The target was ACR, a YggU family protein from Archaea.

Target sequence: MKVNVRVIPNSKKEDIVIDGEKLKIHLKAKAINNEANKSLIELLSEHYNKRKSEIKIVRGLKSRNKVVKIL

Starting antibody Fv, numbered sequentially along each chain: VH: EVQLQQSGTVLARPGASVKMSCKASGYTFTKDNMHWVKQRPGQGLEWIGTINPSRGWTSYNQKFKGKAKLTAVTSASTAYMEVSSLTNEDSAVYYCTRTDKELRIFFVYWGQGTSVTVSS VL: DVLMTQTPLSLPVSLGDQASISCRSSQSHFFENLPKFLEWYLQKPGQSPKLLIYKASQRASGVPDRFSGSGSGTDFTLKISRVEAEDLGVYYCFQTILTFTFGGGTKLEIK

Backbone model:
């Protein structure tokens, strides 16, 4: 399954807002980097009840707009 | 024995807010996510959102973002949902329900429901 | 949006009949692993929903073996081999791909 993700960094809280086929994800991380991507994977693994290895960012590693594959 | 005990029936006026509770027992409250589900009279089930009690992480159905607010107090093993700016459309039974992360079941145990009636 | 369409809406039966309830996802092109995400719930009158089936075909603890789940792709079925009075109520399918979505429900009732 592939989902479109919009990351909003520098947030006070971390949450996911599901709007149809798109996810809006607030992260505490101040920038879009490897640490933010790690937090994104942790959040999605918790939300979908999946292992971190079952969550892959397949597009937009350095972008706020990402495509994530969930196995 | 796992139990989710929800707070009692609420009668409210339009424009008010209601905060309802879901007290967990019989398991480690912080190990599994808590979900909230809405059911209007004579209608189906609708997922509102989820909270991870240990990290405070939340997930919302966009329809309920800004309408519902999920919190948890881990020392009291209690999840809360506040529904604001009440209208007749918010009259429903609200359930809390727990994930089982090991079996990958989303709604394994359910509370008895909290009935909210908003007088129009 | 993801829709979970259940058919029939109402299923009148006699006790001892076989019953079959269908659930179909509108997102056929995105769901390679749908069985892993599909659950069935029964809500008896005046009660909270109760888990029957998870991962499309796995019975929850305490669920009689007259209940069976099957399906693949976007089409899933719950079967009851011999309906008993305790089986009456509304059946919901549920999936967690993209959104967390319940089907509209199927009411199992006596003719």
């Amino acid at each position: 399954m592939k989902v479109n993700v919009r990351v909003i960094p520098n947030s006070k809280k971390e949450d996911i807002v599901i709007d149809g086929e798109k996810l809006k994800i607030h992260l505490k991380a101040k920038a879009i980097n490897n640490e933010a991507n790690k937090s994104l994977i942790e959040l999605l693994s918790e939300h979908y009840n999946k292992r971190k290895s079952e969550i892959k960012i397949v597009r937009g590693l350095k972008s706020r707009n990402k495509v994530v594959k969930i196995l | 024995e796992v139990q989710l005990q929800q707070s009692g029936t609420v009668l409210a006026r339009p424009g008010a807010s209601v905060k309802m509770s879901c007290k967990a027992s019989g398991y480690t409250f912080t190990k599994d996510n808590m979900h909230w589900v809405k059911q209007r009279p004579g209608q189906g089930l609708e997922w509102i959102g989820t909270i991870n009690p240990s990290r405070g992480w939340t997930s919302y159905n966009q329809k309920f973002k800004g309408k519902a607010k999920l919190t948890a107090v881990t020392s009291a093993s209690t999840a809360y949902m506040e529904v604001s700016s009440l209208t007749n459309e918010d009259s429903a039974v609200y359930y809390c329900t727990r994930t089982d992360k090991e079996l990958r079941i989303f709604f394994v145990y359910w509370g008895q429901g909290t009935s909210v009636t908003v007088s129009s | 949006d993801v829709l979970m369409t259940q058919t029939p809406l109402s299923l009148p039966v006699s006790l001892g009949d076989q019953a079959s309830i269908s659930c179909r996802s509108s997102q056929s092109h995105f769901f390679e692993n749908l069985p892993k995400f599909l659950e069935w719930y029964l809500q008896k009158p005046g009660q909270s929903p109760k888990l029957l089936i998870y991962k499309a075909s796995q019975r929850a603890s305490g669920v009689p073996d007259r209940f069976s789940g099957s399906g693949s792709g976007t089409d899933f079925t719950l079967k009851i081999s011999r309906v008993e009075a305790e089986d009456l109520g509304v059946y919901y399918c549920f999936q967690t791909i993209l959104t967390f979505t319940f089907g509209g429900g199927t009411k199992l009732e006596i003719k």

All structures were computed, and every effect on binding reflects a model's assessment of the predicted interface rather than a measurement.

## Step 1: heavy 59 and 100

Heavy Ser59Asn (CDR-H2) replaced a hydrogen-bond partner of target His47, and heavy Asp100Asn (CDR-H3) a residue that grazed target Asn49. The pair was predicted to be neutral and was not kept. Asn59 only brushed target Ile16 and His47, while the Asn100 backbone bonded to Asn49, so gains and losses may have cancelled.

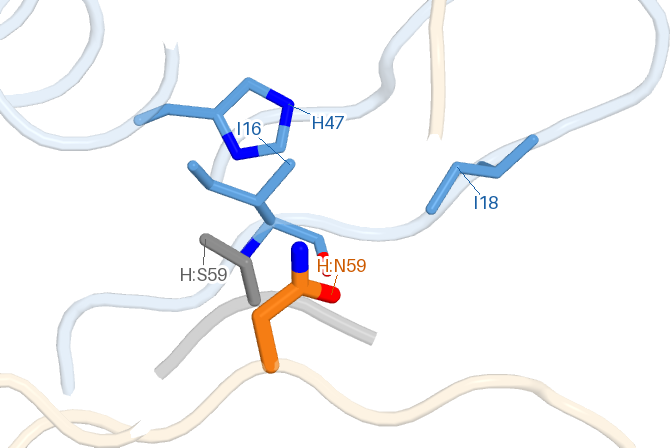
Heavy Ser59Asn beside target Ile16, Ile18 and His47, with the old side chain gray, the new one orange and target residues blue. In every panel, a dashed line is a polar contact in that particular model; only those that persist from model to model count as bonds in the text.

## Step 2: heavy 101 and 104

Heavy Lys101Glu and Arg104Asn removed two CDR-H3 positive charges. Lys101 had formed a salt bridge with target Glu46, and Arg104 one with target Glu54, despite lying near the like-charged Lys50 and Arg51. Predicted binding was far weaker, and the starting design remained the template. No reliable pose emerged, although repulsion between Glu101 and target Glu46 was a plausible contributor.

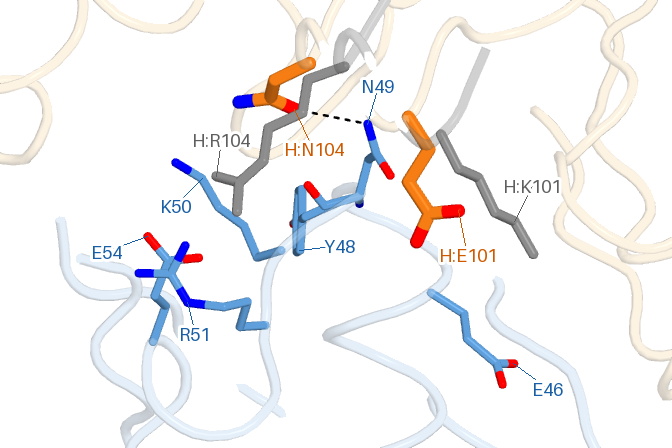
Heavy Lys101Glu and Arg104Asn with target Glu46, Lys50, Arg51 and Glu54.

## Step 3: heavy 101 and light 97

Heavy Lys101Arg changed the residue contacting target Glu46 and Asn49, and light Ile97Met (CDR-L3) one resting on target Met1. The modelled interface improved, making this the template. Met97 still lay against Met1, and Arg101 merely grazed Asn49, but heavy Arg55 gained salt bridges to target Glu14 and Glu46. The benefit may therefore have been indirect.

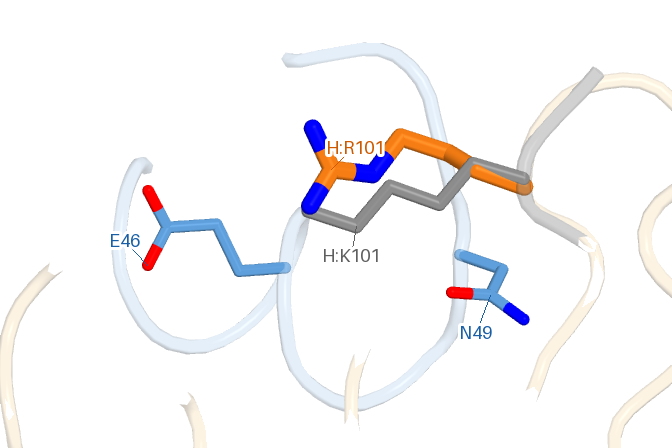
Heavy Lys101Arg near target Glu46 and Asn49.

## Step 4: heavy 54 and light 32

Heavy Ser54Arg (CDR-H2) and light Glu32Asp (CDR-L1) altered residues with no stable target contact. The result was a predicted gain, and both were retained. Arg54 formed salt bridges with target Glu42 and Glu46, while Asp32 stayed unengaged. A long cation probably suited this acidic helix face, although its effect was not isolated.

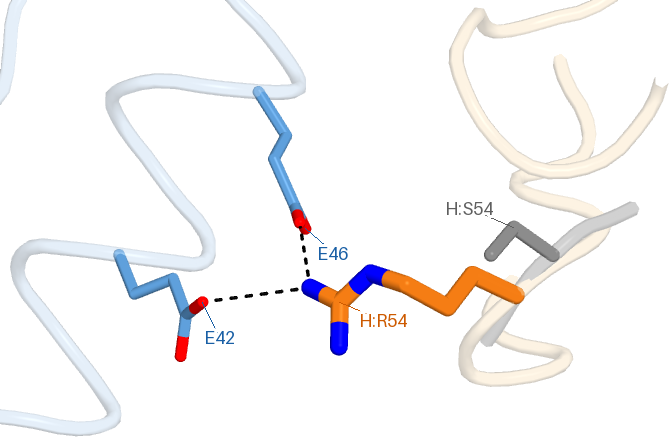
Heavy Ser54Arg with target Glu42 and Glu46.

## Step 5: heavy 59 and light 100

Heavy Ser59Tyr enlarged a residue now lying against target Ile16, and light Phe100Leu (CDR-L3) removed a ring packed on target His47 and Tyr48. A large predicted loss followed, and both were discarded. Tyr59 reached target Ile16, Ile18 and His47, but Leu100 held no stable contact. Lost aromatic packing, crowding by tyrosine, or both could have been responsible.

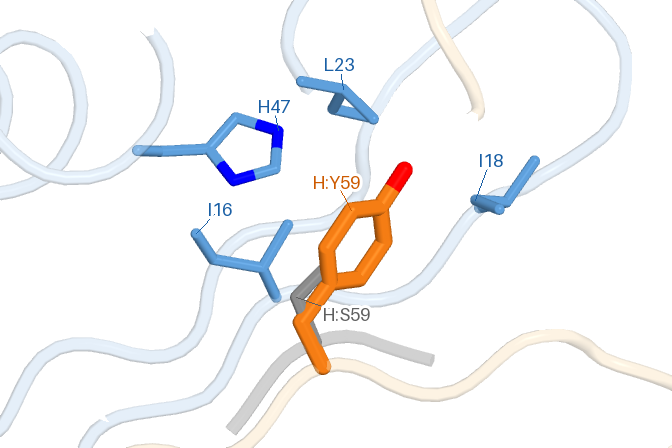
Heavy Ser59Tyr among target Ile16, Ile18, Leu23 and His47.

## Step 6: heavy 52, 59 and 104, light 29

Heavy Asn52Ile (CDR-H2), Ser59Pro and Arg104His changed residues contacting target Glu46, Ile16 and Glu54, respectively. Light His29Leu (CDR-L1) changed one without stable contacts. The set was predicted to be strongly deleterious and was dropped. Ile52 touched Glu46 but could not hydrogen-bond to it, Pro59 shifted to target His47, and His104 left Glu54 for target Asn49 and Lys50. Losing polar partners for two glutamates may have been costly, and proline may have strained CDR-H2.

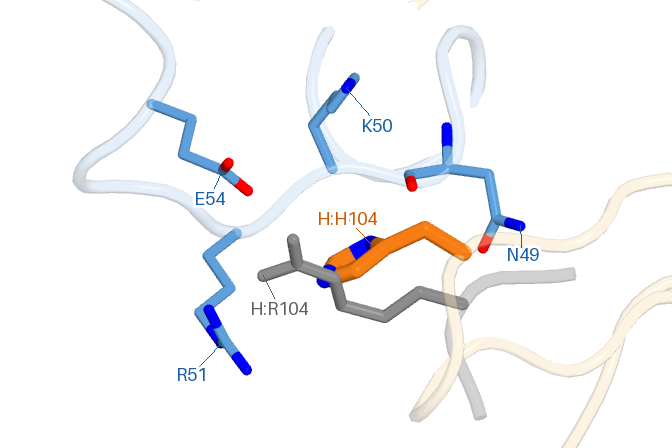
Heavy Arg104His with target Asn49, Lys50, Arg51 and Glu54.

## Step 7: heavy 54, 57 and 106, light 33

Heavy Arg54Leu removed the partner of target Glu42 and Glu46, and heavy Trp57Phe (CDR-H2) shrank a ring spanning target Glu14, Ile16, Leu43, Glu46 and His47. Heavy Phe106Trp (CDR-H3) enlarged a ring on target Tyr48 and Asn49, and light Asn33Phe (CDR-L1) replaced a marginal contact with target Met1 and Ile70. The modelled interface deteriorated sharply, so the template stood. Leu54 disengaged and Phe57 covered only Leu43 and Glu46, while the other two sites changed little. Lost salt bridges and reduced ring coverage were the likeliest causes.

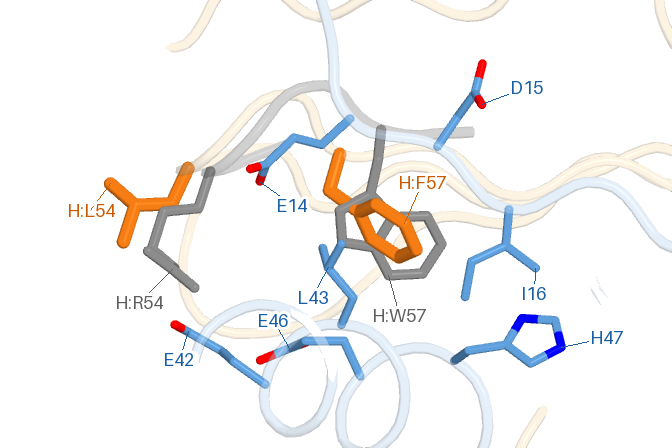
Heavy Trp57Phe and Arg54Leu with target Glu14, Ile16, Glu42, Leu43, Glu46 and His47.

## Step 8: heavy 55 and light 29

Heavy Arg55Lys (CDR-H2), at a residue bridging target Glu14, Glu42 and Glu46, was paired with light His29Asp, at a site without stable contacts. Predicted binding was much weaker, and neither was kept. Lys55 only brushed Glu42, and Asp29 remained unengaged. Charge alone seemed insufficient, perhaps because arginine's broad guanidinium group can serve several carboxylates at once.

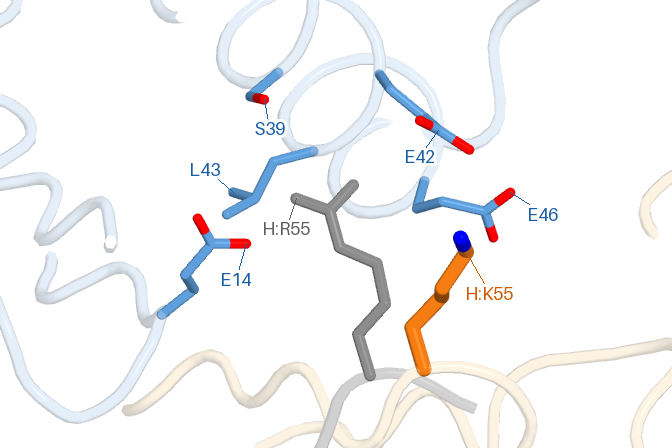
Heavy Arg55Lys with target Glu14, Ser39, Glu42 and Glu46.

## Step 9: heavy 33 and light 98

Heavy Asn33Leu (CDR-H1) removed a hydrogen-bond donor to the backbone of target Glu46. Light Leu98Phe (CDR-L3) enlarged a residue against target Ile18, Glu21, Lys22 and Leu23. This combination was predicted to be deleterious and was rejected. Leu33 scarcely reached the target, whereas Phe98 added contacts with target Val3, Gly20 and Tyr48. Those additions apparently did not offset a poorer fit at one or both sites.

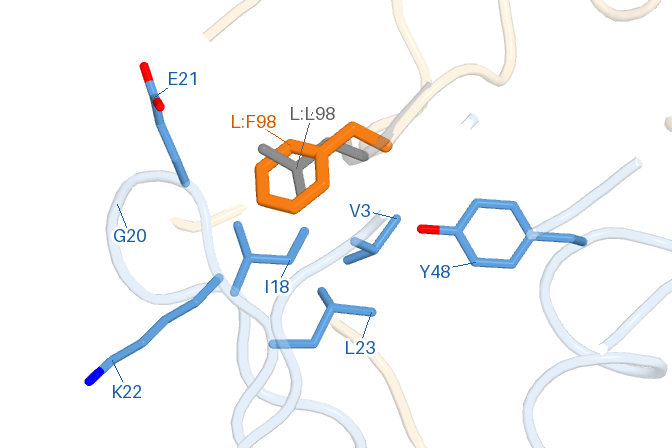
Light Leu98Phe among target Val3, Ile18, Glu21, Leu23 and Tyr48.

## Step 10: heavy 104 and light 56

Heavy Arg104Gln neutralised a residue paired with target Glu54 but close to target Arg51. Light Ala56Gly (CDR-L2) lay outside the contacts. Predicted binding was stronger, and both entered the template. Gln104 hydrogen-bonded to Glu54, and Gly56 remained unengaged. Glutamine probably relieved repulsion while still reaching Glu54, which histidine had not done in step 6.

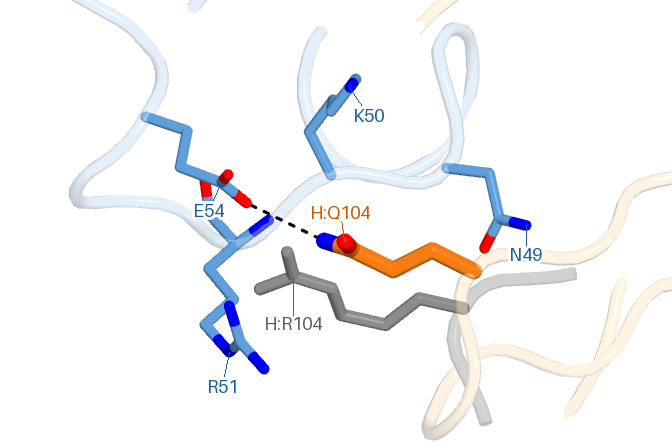
Heavy Arg104Gln with target Asn49, Lys50, Arg51 and Glu54.

## Step 11: light 29 and 32

Light His29Arg changed an unengaged residue, and light Asp32Glu one that grazed target Met1. Predicted binding was essentially unchanged, as was the template. Arg29 formed a salt bridge with target Glu21, while Glu32 lost touch with Met1. A peripheral ion pair may have been worth little.

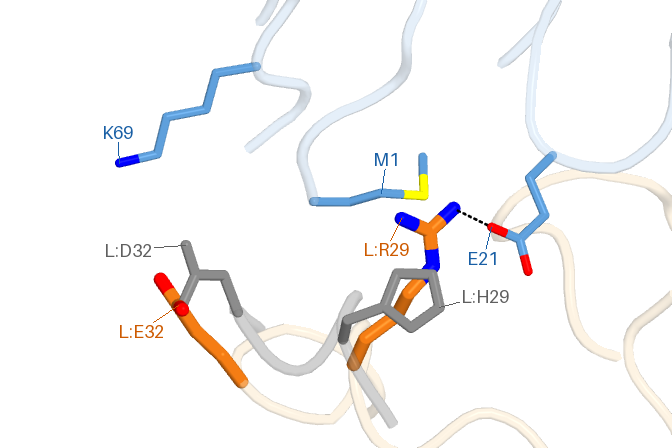
Light His29Arg and Asp32Glu near target Met1, Glu21 and Lys69.

## Step 12: heavy 103 and 105, light 30 and 97

In CDR-H3, heavy Leu103Ser changed an unengaged residue, and Ile105Glu one whose backbone bonded to target Asn49. Light Phe30Leu (CDR-L1) and Met97Thr changed residues on target Met1, with Phe30 also touching Lys2. The set was predicted to be beneficial and became the template. Ser103 stayed free, Glu105 kept the backbone bond, and Leu30 moved to target Glu21. Thr97 retained Met1 and gained a backbone bond to target Tyr48. That bond and reduced hydrophobic exposure in CDR-H3 may have helped, but no mutation could be credited alone.

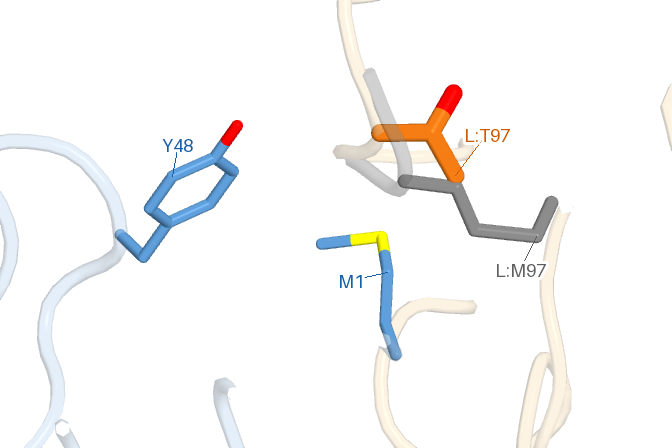
Light Met97Thr with target Met1 and Tyr48.

## Step 13: heavy 32, light 30, 31 and 32

Heavy Asp32Asn (CDR-H1) altered an unengaged residue. In CDR-L1, light Leu30Asn changed a contact with target Glu21, while Phe31Val and Asp32Glu changed residues that packed on and hydrogen-bonded to target Met1, respectively. The predicted effect was neutral, and none was adopted. Val31 and Glu32 disengaged, but Asn30 reached Met1 and bonded to the target Lys2 backbone, suggesting interchangeable contacts at this edge.

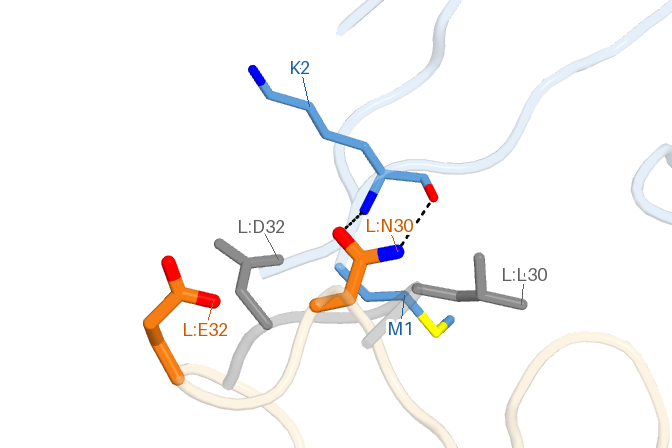
Light Leu30Asn and Asp32Glu near target Met1 and Lys2, with the old binder overlaid on the new pose.

## Step 14: heavy 33 and light 36

Heavy Asn33Met replaced the donor to the target Glu46 backbone, and light Lys36Leu (CDR-L1) a residue whose backbone bonded to target Lys50. The modelled interface held steady, and the template was left alone. Leu36 preserved its bond, which needed no particular side chain. Met33 packed on Glu46, perhaps compensating for the lost hydrogen bond as leucine had not in step 9.

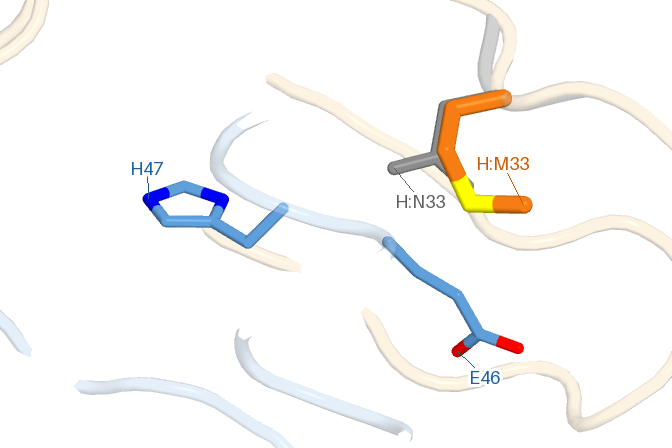
Heavy Asn33Met beside target Glu46 and His47.

## Step 15: heavy 101 and light 100

Heavy Arg101Thr shortened a residue that now bonded to target Ser45 and to the Ser45 and Lys50 backbones. Light Phe100Leu again removed the ring on target His47 and Tyr48. The outcome was a predicted loss, and both were dropped. Thr101 only grazed target Asn49, and Leu100 only His47. Threonine was probably too short, although the recurrence of Leu100 in a weaker design also implicated the missing ring.

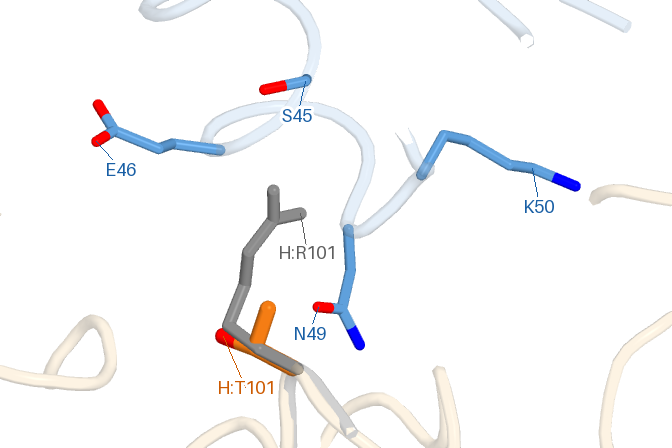
Heavy Arg101Thr with target Ser45, Glu46, Asn49 and Lys50.

## Step 16: heavy 58 and light 30

Heavy Thr58Ser (CDR-H2) changed a residue paired backbone to backbone with target Ile16, and light Leu30Tyr one resting on target Glu21. Neither gain nor loss was predicted, and the pair was not retained. Ser58 kept the pairing and bonded to target Asp15, while Tyr30 bonded to target Asn4. These outlying bonds probably added little over solvation by water.

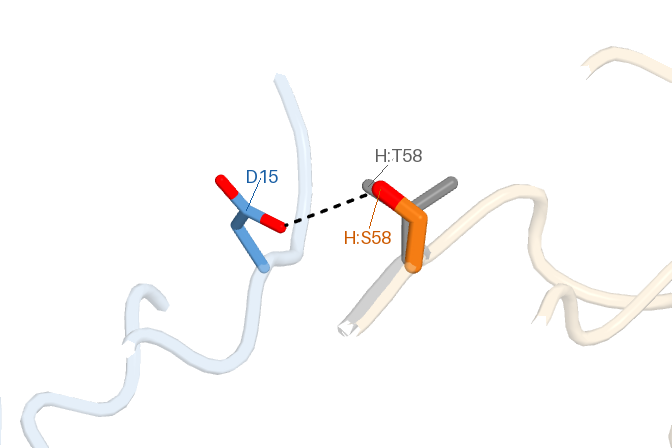
Heavy Thr58Ser beside target Asp15.

## Step 17: heavy 59 and 101

Heavy Ser59Gly removed a side chain on target Ile16, and heavy Arg101Gln changed the donor to target Ser45 and Lys50. The pair was predicted to be neutral and was not adopted. Gly59 only brushed Ile16, but Gln101 preserved the bonds to both target backbones. Reach and hydrogen-bond donation thus seemed more important than positive charge at 101.

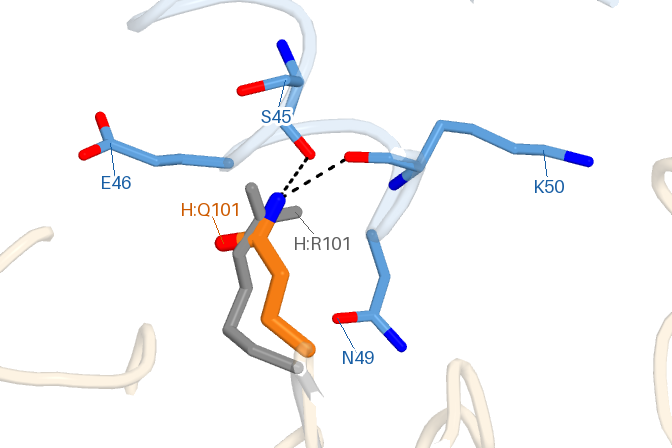
Heavy Arg101Gln with target Ser45, Glu46, Asn49 and Lys50.

## Final design

The best design came from step 12, and its predicted binding was far stronger than that of the starting Fv. It carried heavy Ser54Arg, Lys101Arg, Leu103Ser, Arg104Gln and Ile105Glu, with light Phe30Leu, Glu32Asp, Ala56Gly and Ile97Thr.

Final sequence: VH: EVQLQQSGTVLARPGASVKMSCKASGYTFTKDNMHWVKQRPGQGLEWIGTINPRRGWTSYNQKFKGKAKLTAVTSASTAYMEVSSLTNEDSAVYYCTRTDRESQEFFVYWGQGTSVTVSS VL: DVLMTQTPLSLPVSLGDQASISCRSSQSHLFDNLPKFLEWYLQKPGQSPKLLIYKGSQRASGVPDRFSGSGSGTDFTLKISRVEAEDLGVYYCFQTTLTFTFGGGTKLEIK

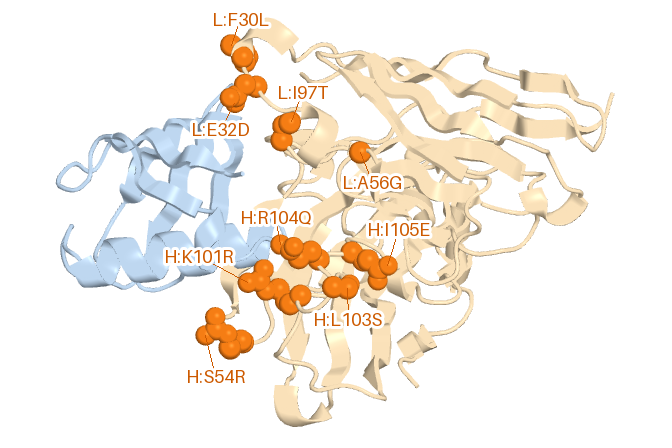
The final complex, with the target pale blue, the binder pale orange and side chains that differ from the start as orange spheres.

Although mutations were always tested in combination, the predictions favored a consistent arrangement. The acidic patch of target Glu14, Glu42 and Glu46 suited arginine at heavy 55 and a polar donor at heavy 52. Heavy Arg54 arrived with a predicted gain but had no stable contact in the final model. Aromatic packing came from heavy Trp57 over target Ile16, Leu43 and His47, light Phe100 on His47 and Tyr48, and heavy Phe106 on Tyr48 and Asn49.

Around target Asn49, which CDR-H3 held through backbone bonds, the predictions favored long donors: arginine or glutamine at heavy 101, and uncharged glutamine at heavy 104 between target Arg51 and Glu54. The CDR-L1 edge tolerated varied side chains. Changes to avoid, each seen only in designs predicted to be weaker, included lysine at heavy 55, smaller side chains at heavy 57 or light 100, tyrosine or proline at heavy 59, glutamate or threonine at heavy 101, and asparagine or histidine at heavy 104.